Student: The target is a metal-sensitive transcriptional regulator from Candidatus Kaiserbacteria bacterium, possibly a single domain of it: MDQKLINRLSRLEGQLKKLHQNIEEDKDCSSVIVQFMAVKGALAGAYEEYVKLSLDSCARNDKEKMQKLISLLVRN

The starting binder is a nanobody, numbered sequentially along its chain: QVQLQESGGGLVQAGGSLRLSCAASGSFPDLNLLGWYRQAPGKQRELVAAIINDGSIFYANSVKGRFTISRDNAANTVYLQMNSLKPEDTAVYYCNVETTDDDGDDDDYWGQGTQVTVSS

Here is the predicted structure of the unmutated complex.
């Protein structure tokens, strides 16, 4: 279990909850946009962490899986 | 509990410059975003500029190209450089920090505000 990935997902959930609340409260559009940017950044960070973990695992066991994971990393 | 202290406001002629500072009394290990807001009399408080947790920077269209947000992590301070000031920039400017911890709990910190007045 990678606690770093779990922590990133928990932070993402909190930021998404804040975004939802800001929209319900009709906050100014700049504040909502910034919160969207924060959510997007947190998701990207979680995704990158997961791919790194999978790359290490797959590199030990399967060359084909490693090439597939590398192509996913390049897309981001 | 962390406190934020703004400084650098004042009276300036149109076309002039000011640099706002926001010093934090502690660190923010769970930083989500740092921002500067402003509120003019009779108007809703609006976001002016922000630094997000991935290093991305946002500026409101009304200040883009004239204002620059920056951060000094060693000094635990965020800055707003305001150039080419206009009378419509007159407002109380607030420093804001949002945090989201590893459990997903949010906290919001605000300074007391600093007045910026731009005369024509």
């Amino acid at each position: 279990m990678d606690q770093k990935l779990i922590n990133r997902l928990s932070r993402l959930e909190g930021q998404l909850k804040k975004l939802h609340q800001n929209i319900e409260e009709d906050k100014d559009c700049s504040s909502v946009i910034v919160q969207f940017m924060a959510v997007k950044g947190a998701l990207a960070g979680a995704y990158e962490e997961y791919v790194k973990l999978s790359l290490d695992s797959c590199a030990r066991n399967d060359k084909e899986k490693m090439q597939k994971l590398i192509s996913l990393l390049v897309r981001n | 509990q962390v406190q934020l202290q703004e400084s650098g406001g004042g009276l300036v002629q149109a076309g002039g410059s000011l640099r706002l500072s926001c010093a934090a009394s502690g660190s923010f290990p769970d930083l989500n975003l740092l921002g500067w807001y402003r509120q003019a009399p009779g108007k809703q408080r609006e976001l002016v500029a922000a630094i997000i947790n991935d290093g991305s920077i946002f500026y409101a269209n009304s200040v883009k190209g004239r204002f620059t947000i920056s951060r000094d992590n060693a000094a635990n301070t965020v800055y707003l450089q305001m150039n080419s000031l206009k009378p419509e920039d007159t407002a109380v400017y607030y420093c804001n920090v949002e945090t989201t911890d590893d459990d997903g709990d949010d906290d919001d910190y605000w300074g007391q505000g600093t007045q910026v007045t731009v005369s024509s």

Where is the site?

Tutor: It spans two helical stretches of the target and a loop between them. One stretch offers polar and basic side chains (N7, R11, Q15, K18), the other a hydrophobic patch (I33, V34, M37, A38). All structures and binding outcomes here are computed predictions, not measurements. Each variant is compared with the parent, the best design so far.

Student: What does P to A at position 29 of the binder do?

Tutor: It is predicted to be neutral, so the parent stays. P29, in CDR1, has no steady target contact, and the variant cannot be placed reliably.

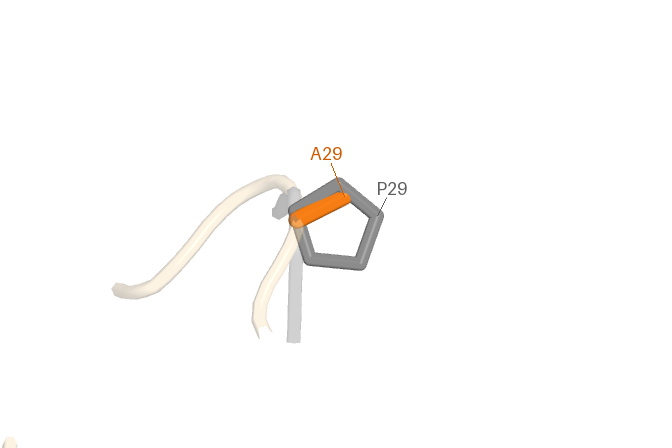
P to A at position 29, with the old side chain gray and the new orange; target residues, blue in other close-ups, are too distant to appear. In every panel, a dashed line is a polar contact in that particular model; the text follows the consensus of the predictions, so the two can differ.

Student: And F to Y at position 58, in CDR2?

Tutor: That is also predicted to be neutral and is not kept. F58 rests against target S30, I33, V34 and M37, but the variant's pose is too uncertain to interpret the added hydroxyl.

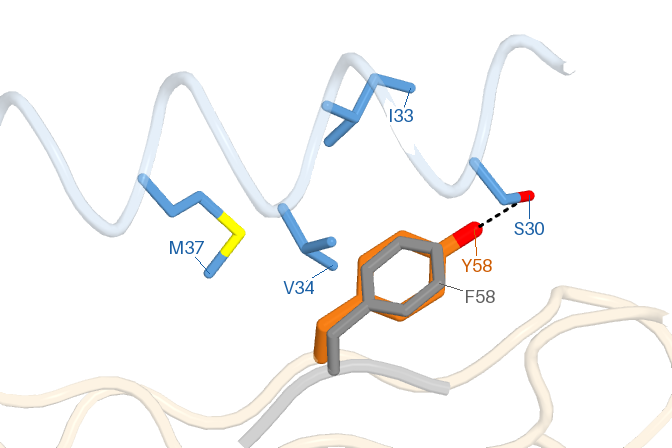
F to Y at position 58, with target S30, I33, V34 and M37.

Student: What about L to I at position 31, in CDR1?

Tutor: The prediction is neutral, leaving the parent unchanged. L31 makes no consistent target contact, and the isoleucine's placement is uncertain.

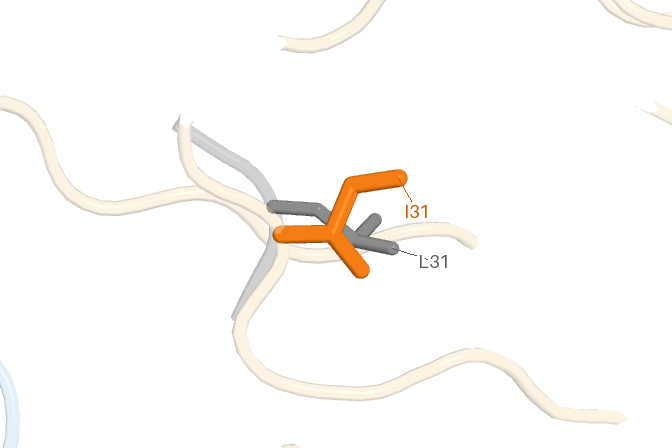
L to I at position 31, with no target residue near enough to draw.

Student: D to E at position 30, next door?

Tutor: This replacement is predicted to be neutral, so D30 stays. It lies against target R11 and forms a salt bridge with it. Glutamate keeps the charge, but there is no dependable pose to show whether the bridge survives.

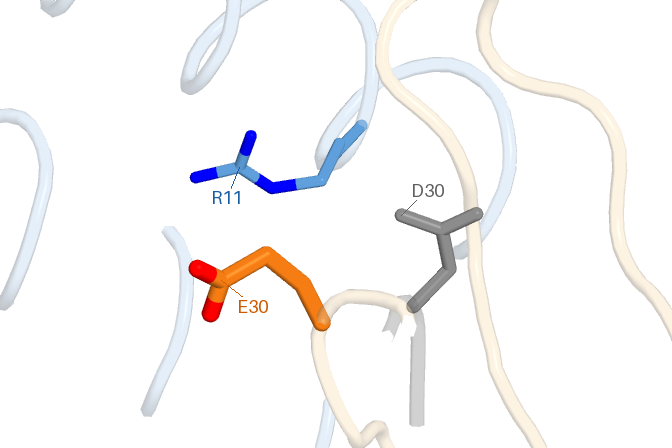
D to E at position 30, beside target R11.

Student: How does T to V at position 100, in CDR3, fare?

Tutor: It is predicted to be beneficial, and this variant becomes the parent. Valine keeps threonine's backbone hydrogen bond to target R11 and its packing against R11 and G14, and also reaches Q15. Exchanging a hydroxyl for a methyl probably suits the close fit over G14, which has no side chain. Binder E98 also gains packing with target K18, and binder D106 a salt bridge to it.

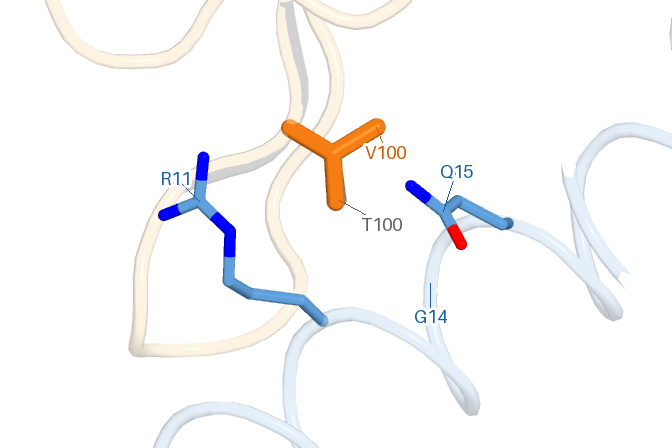
T to V at position 100, with target R11, G14 and Q15.

Student: L to I at position 33, in CDR1?

Tutor: This too is predicted to be beneficial, and I33 joins V100 in the parent. Leucine touches target V34, while isoleucine touches both V34 and A38, so branching nearer the backbone may fit this hydrophobic surface better. At target K18, binder D106 gains packing while E98 loses its packing and salt bridge.

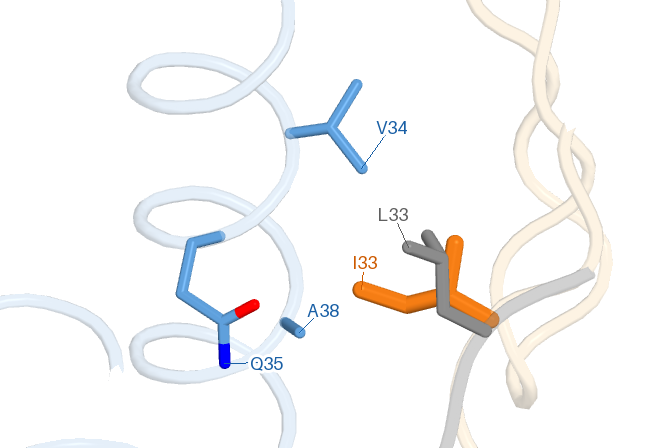
L to I at position 33, with target V34, Q35 and A38.

Student: What about D to E at position 102 with G to E at position 104, both in CDR3?

Tutor: The pair is predicted to be strongly deleterious and is dropped. In the parent, D102 hydrogen-bonds to target N7 and forms a salt bridge with R11, while G104 grazes target S10, R11 and G14. Larger side chains might crowd the helix, but the variant has no reliable pose, and neither replacement can be blamed alone.

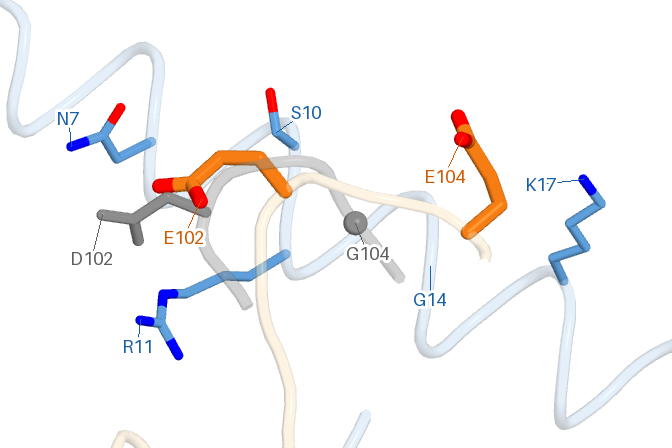
D to E at position 102 and G to E at position 104, overlaid on the parent's pose, with target N7, S10, R11, G14 and K17.

Student: And D to S at position 102 alone?

Tutor: It is predicted to be deleterious, so D102 stays. Serine still touches target N7 but loses the hydrogen bond to it and the salt bridge to R11, suggesting that the carboxylate matters.

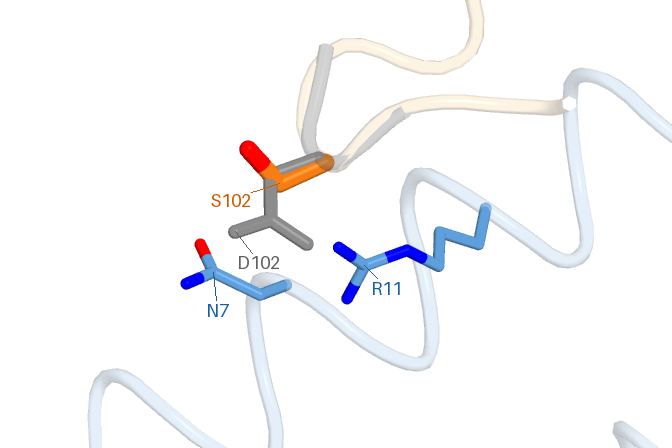
D to S at position 102, with target N7 and R11.

Student: F to S at position 58?

Tutor: The variant is predicted to be neutral and is not adopted. Serine retains contact with target M37 but gives up S30, I33 and V34. The contacts do not explain why this costs so little, though the ring appears dispensable.

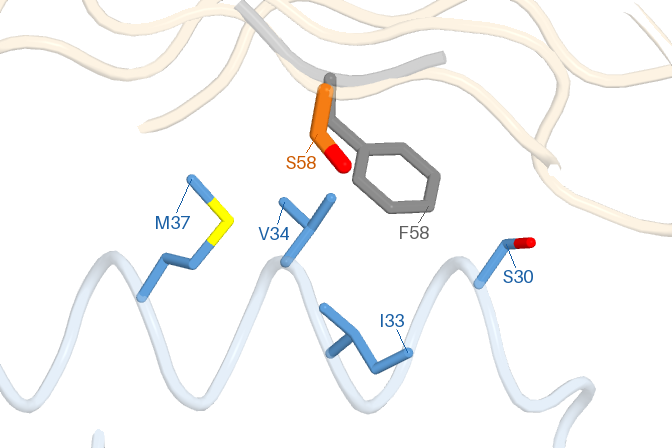
F to S at position 58, with target S30, I33, V34 and M37.

Student: What does D to K at position 101, in CDR3, do?

Tutor: It is predicted to be deleterious, and the parent stands. Either residue only brushes target R11, but neighbouring binder D102 loses its hydrogen bond to target N7. The replacement may shift the loop, and a positive charge may be unwelcome beside this basic helix.

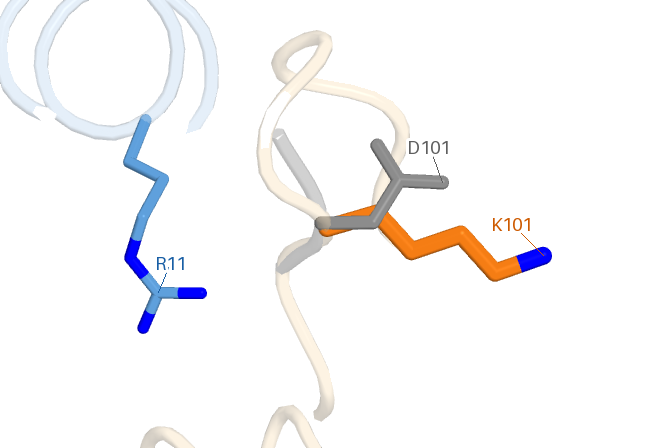
D to K at position 101, near target R11.

Student: And D to Y at position 101?

Tutor: Tyrosine is predicted to be strongly deleterious and is discarded. It too only skims target R11, while binder framework residues Q44 and E46 lose contacts with the target loop at D26 and D28. Since uncharged tyrosine also suffers, charge repulsion cannot be the whole explanation at this position. Aspartate may support CDR3's shape, though its direct contacts do not explain so large an effect.

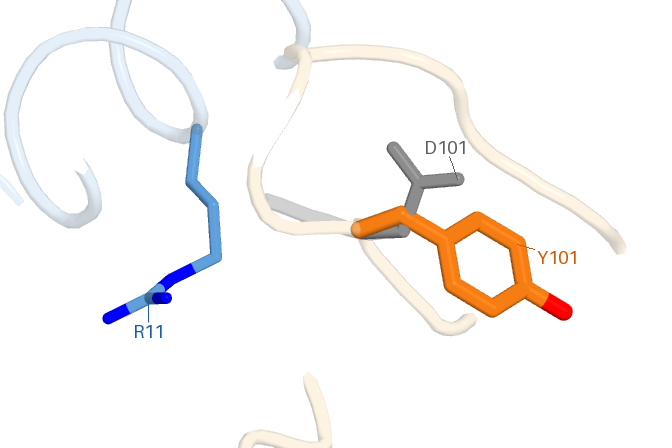
D to Y at position 101, near target R11.

Student: V to W at position 100?

Tutor: The prediction is deleterious, so V100 remains. Tryptophan adds packing against target G14 and K18 and a hydrogen bond to G14's backbone, but loses valine's backbone bond to R11. Binder N32, Y37 and Q44 also lose contacts, suggesting that the bulky ring displaces the nanobody.

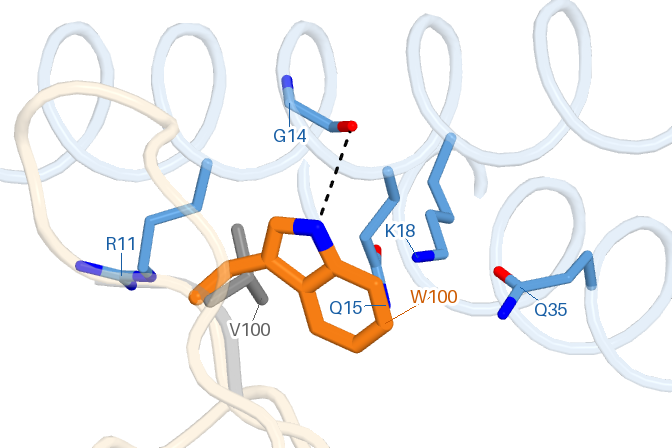
V to W at position 100, with target R11, G14, Q15, K18 and Q35.

Student: How about I to M at position 33 with E to S at position 98, in CDR3?

Tutor: Together they are predicted to be deleterious, and neither is kept. Methionine touches target V34 but misses A38. E98 lightly contacts target K18 and Q35, whereas serine only brushes K18. Poorer hydrophobic fit or the lost negative charge could each contribute.

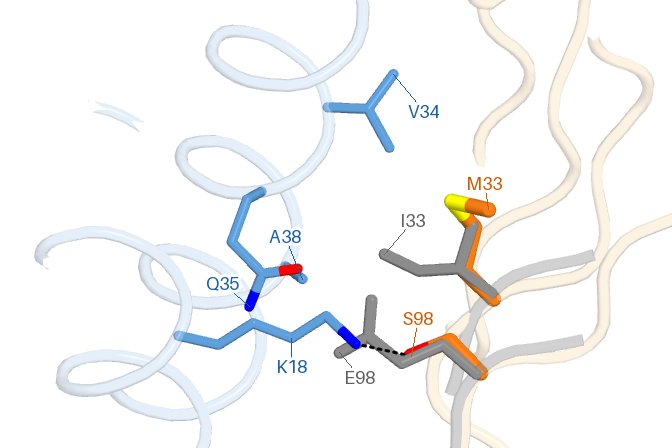
I to M at position 33 and E to S at position 98, with target K18, V34, Q35 and A38.

Student: D to R at position 102?

Tutor: Arginine is predicted to be deleterious and is set aside. Like serine, it touches target N7 without aspartate's hydrogen bond or the salt bridge to R11. That again points to the carboxylate, and arginine may also repel R11.

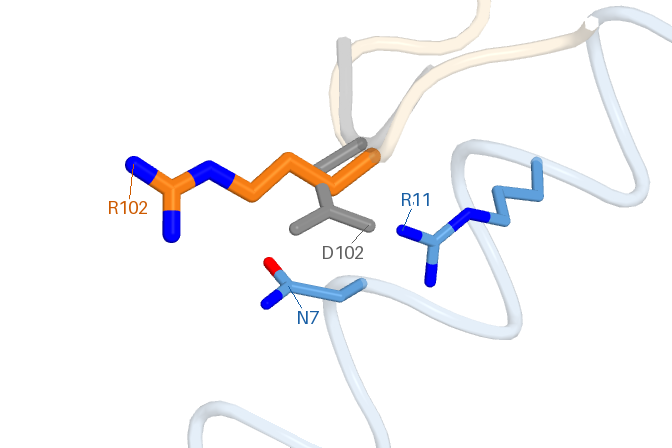
D to R at position 102, with target N7 and R11.

Student: What about N to T at position 32, in CDR1, with F to Y at position 58?

Tutor: This variant is predicted to be deleterious, so the parent holds. T32 lies against target Q15 but lacks asparagine's hydrogen bond to it. Y58 keeps the ring's packing and adds a hydrogen bond to target S30, while framework contacts with target D26 and D28 are lost. Tyrosine's earlier neutrality casts suspicion on T32, although that result comes from a different parent.

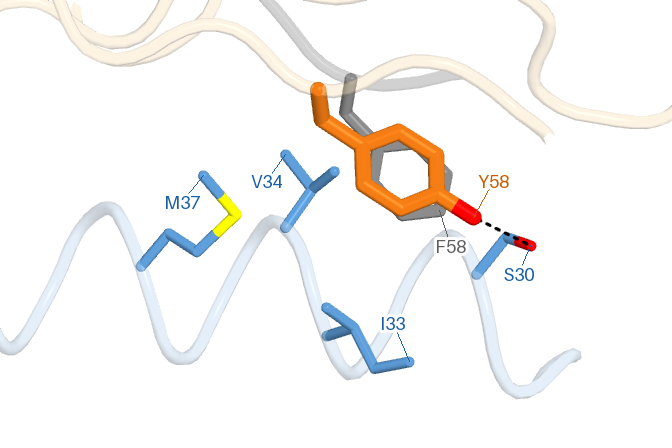
F to Y at position 58, with target S30, I33, V34 and M37.

Student: N to S at position 32 with D to Y at position 106, in CDR3?

Tutor: The combination is predicted to be deleterious and is not carried forward. S32 loses asparagine's hold on target Q15, and Y106 rests against target K18 without aspartate's salt bridge. New CDR2 contacts with target A38 and G41 accompany lost framework contacts, so the binder may shift. The separate effects are unknown.

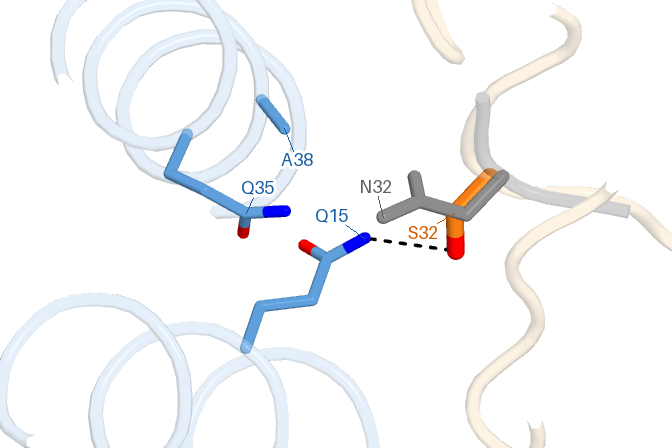
N to S at position 32, with target Q15, Q35 and A38.

Student: And L to I at position 31 with D to V at position 106?

Tutor: This pair is predicted to be beneficial, and both enter the parent. Position 31 still has no steady target contact. V106 gives up the salt bridge to target K18 but packs against both K18 and G14, while binder E98 gains a bridge to K18. A compact hydrophobic side chain at 106 is the likelier contributor, though no variant isolates it.

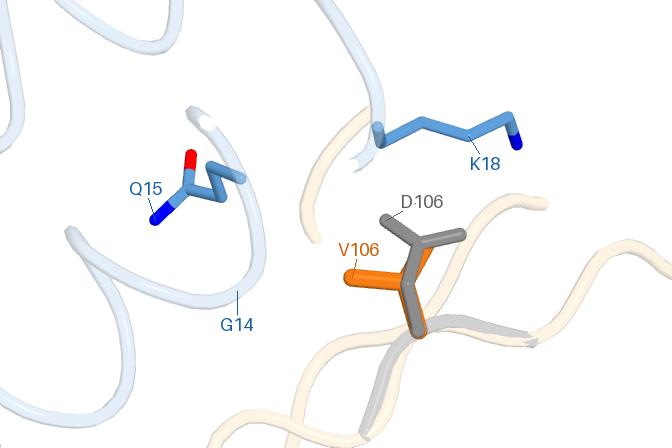
D to V at position 106, with target G14, Q15 and K18.

Student: Which design is best overall?

Tutor: The one carrying I31, I33, V100 and V106. It is predicted to be far better than the start, with moderate confidence in its modelled interface: QVQLQESGGGLVQAGGSLRLSCAASGSFPDINILGWYRQAPGKQRELVAAIINDGSIFYANSVKGRFTISRDNAANTVYLQMNSLKPEDTAVYYCNVETVDDDGDVDDYWGQGTQVTVSS

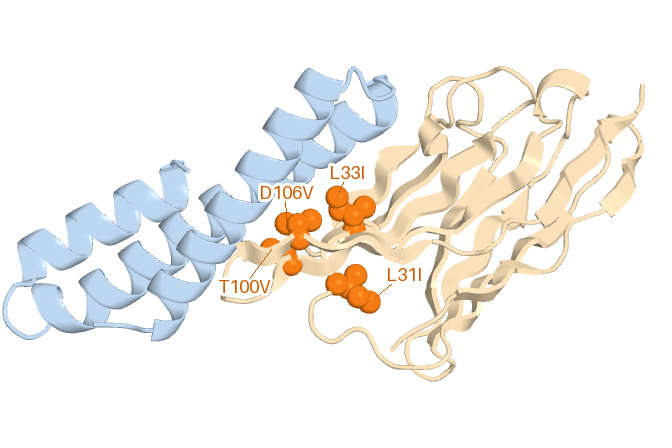
The final complex, with the target pale blue, the binder pale orange and side chains that differ from the start as orange spheres.

Student: What does this target want from a binder?

Tutor: The predictions favor compact, branched hydrophobic side chains: binder V100 against target R11 and Q15, I33 against target V34 and A38, and probably V106 against target G14 and K18. Binder L47, A50, I52 and F58 also cover the hydrophobic patch, though position 58 tolerates serine.

Around these, they favor keeping the binder's acidic and polar residues: D102 for target N7 and R11, D101 beside it, and probably N32 for target Q15. In the final model, binder D30 also pairs with target R11, E98 and D108 with target K18, and Q44 and E46 meet the target loop.

They disfavor tryptophan at 100, lysine or tyrosine at 101, serine or arginine at 102, and enlarging 102 and 104 together. A close fit that preserves the surrounding polar contacts appears to matter more than added bulk.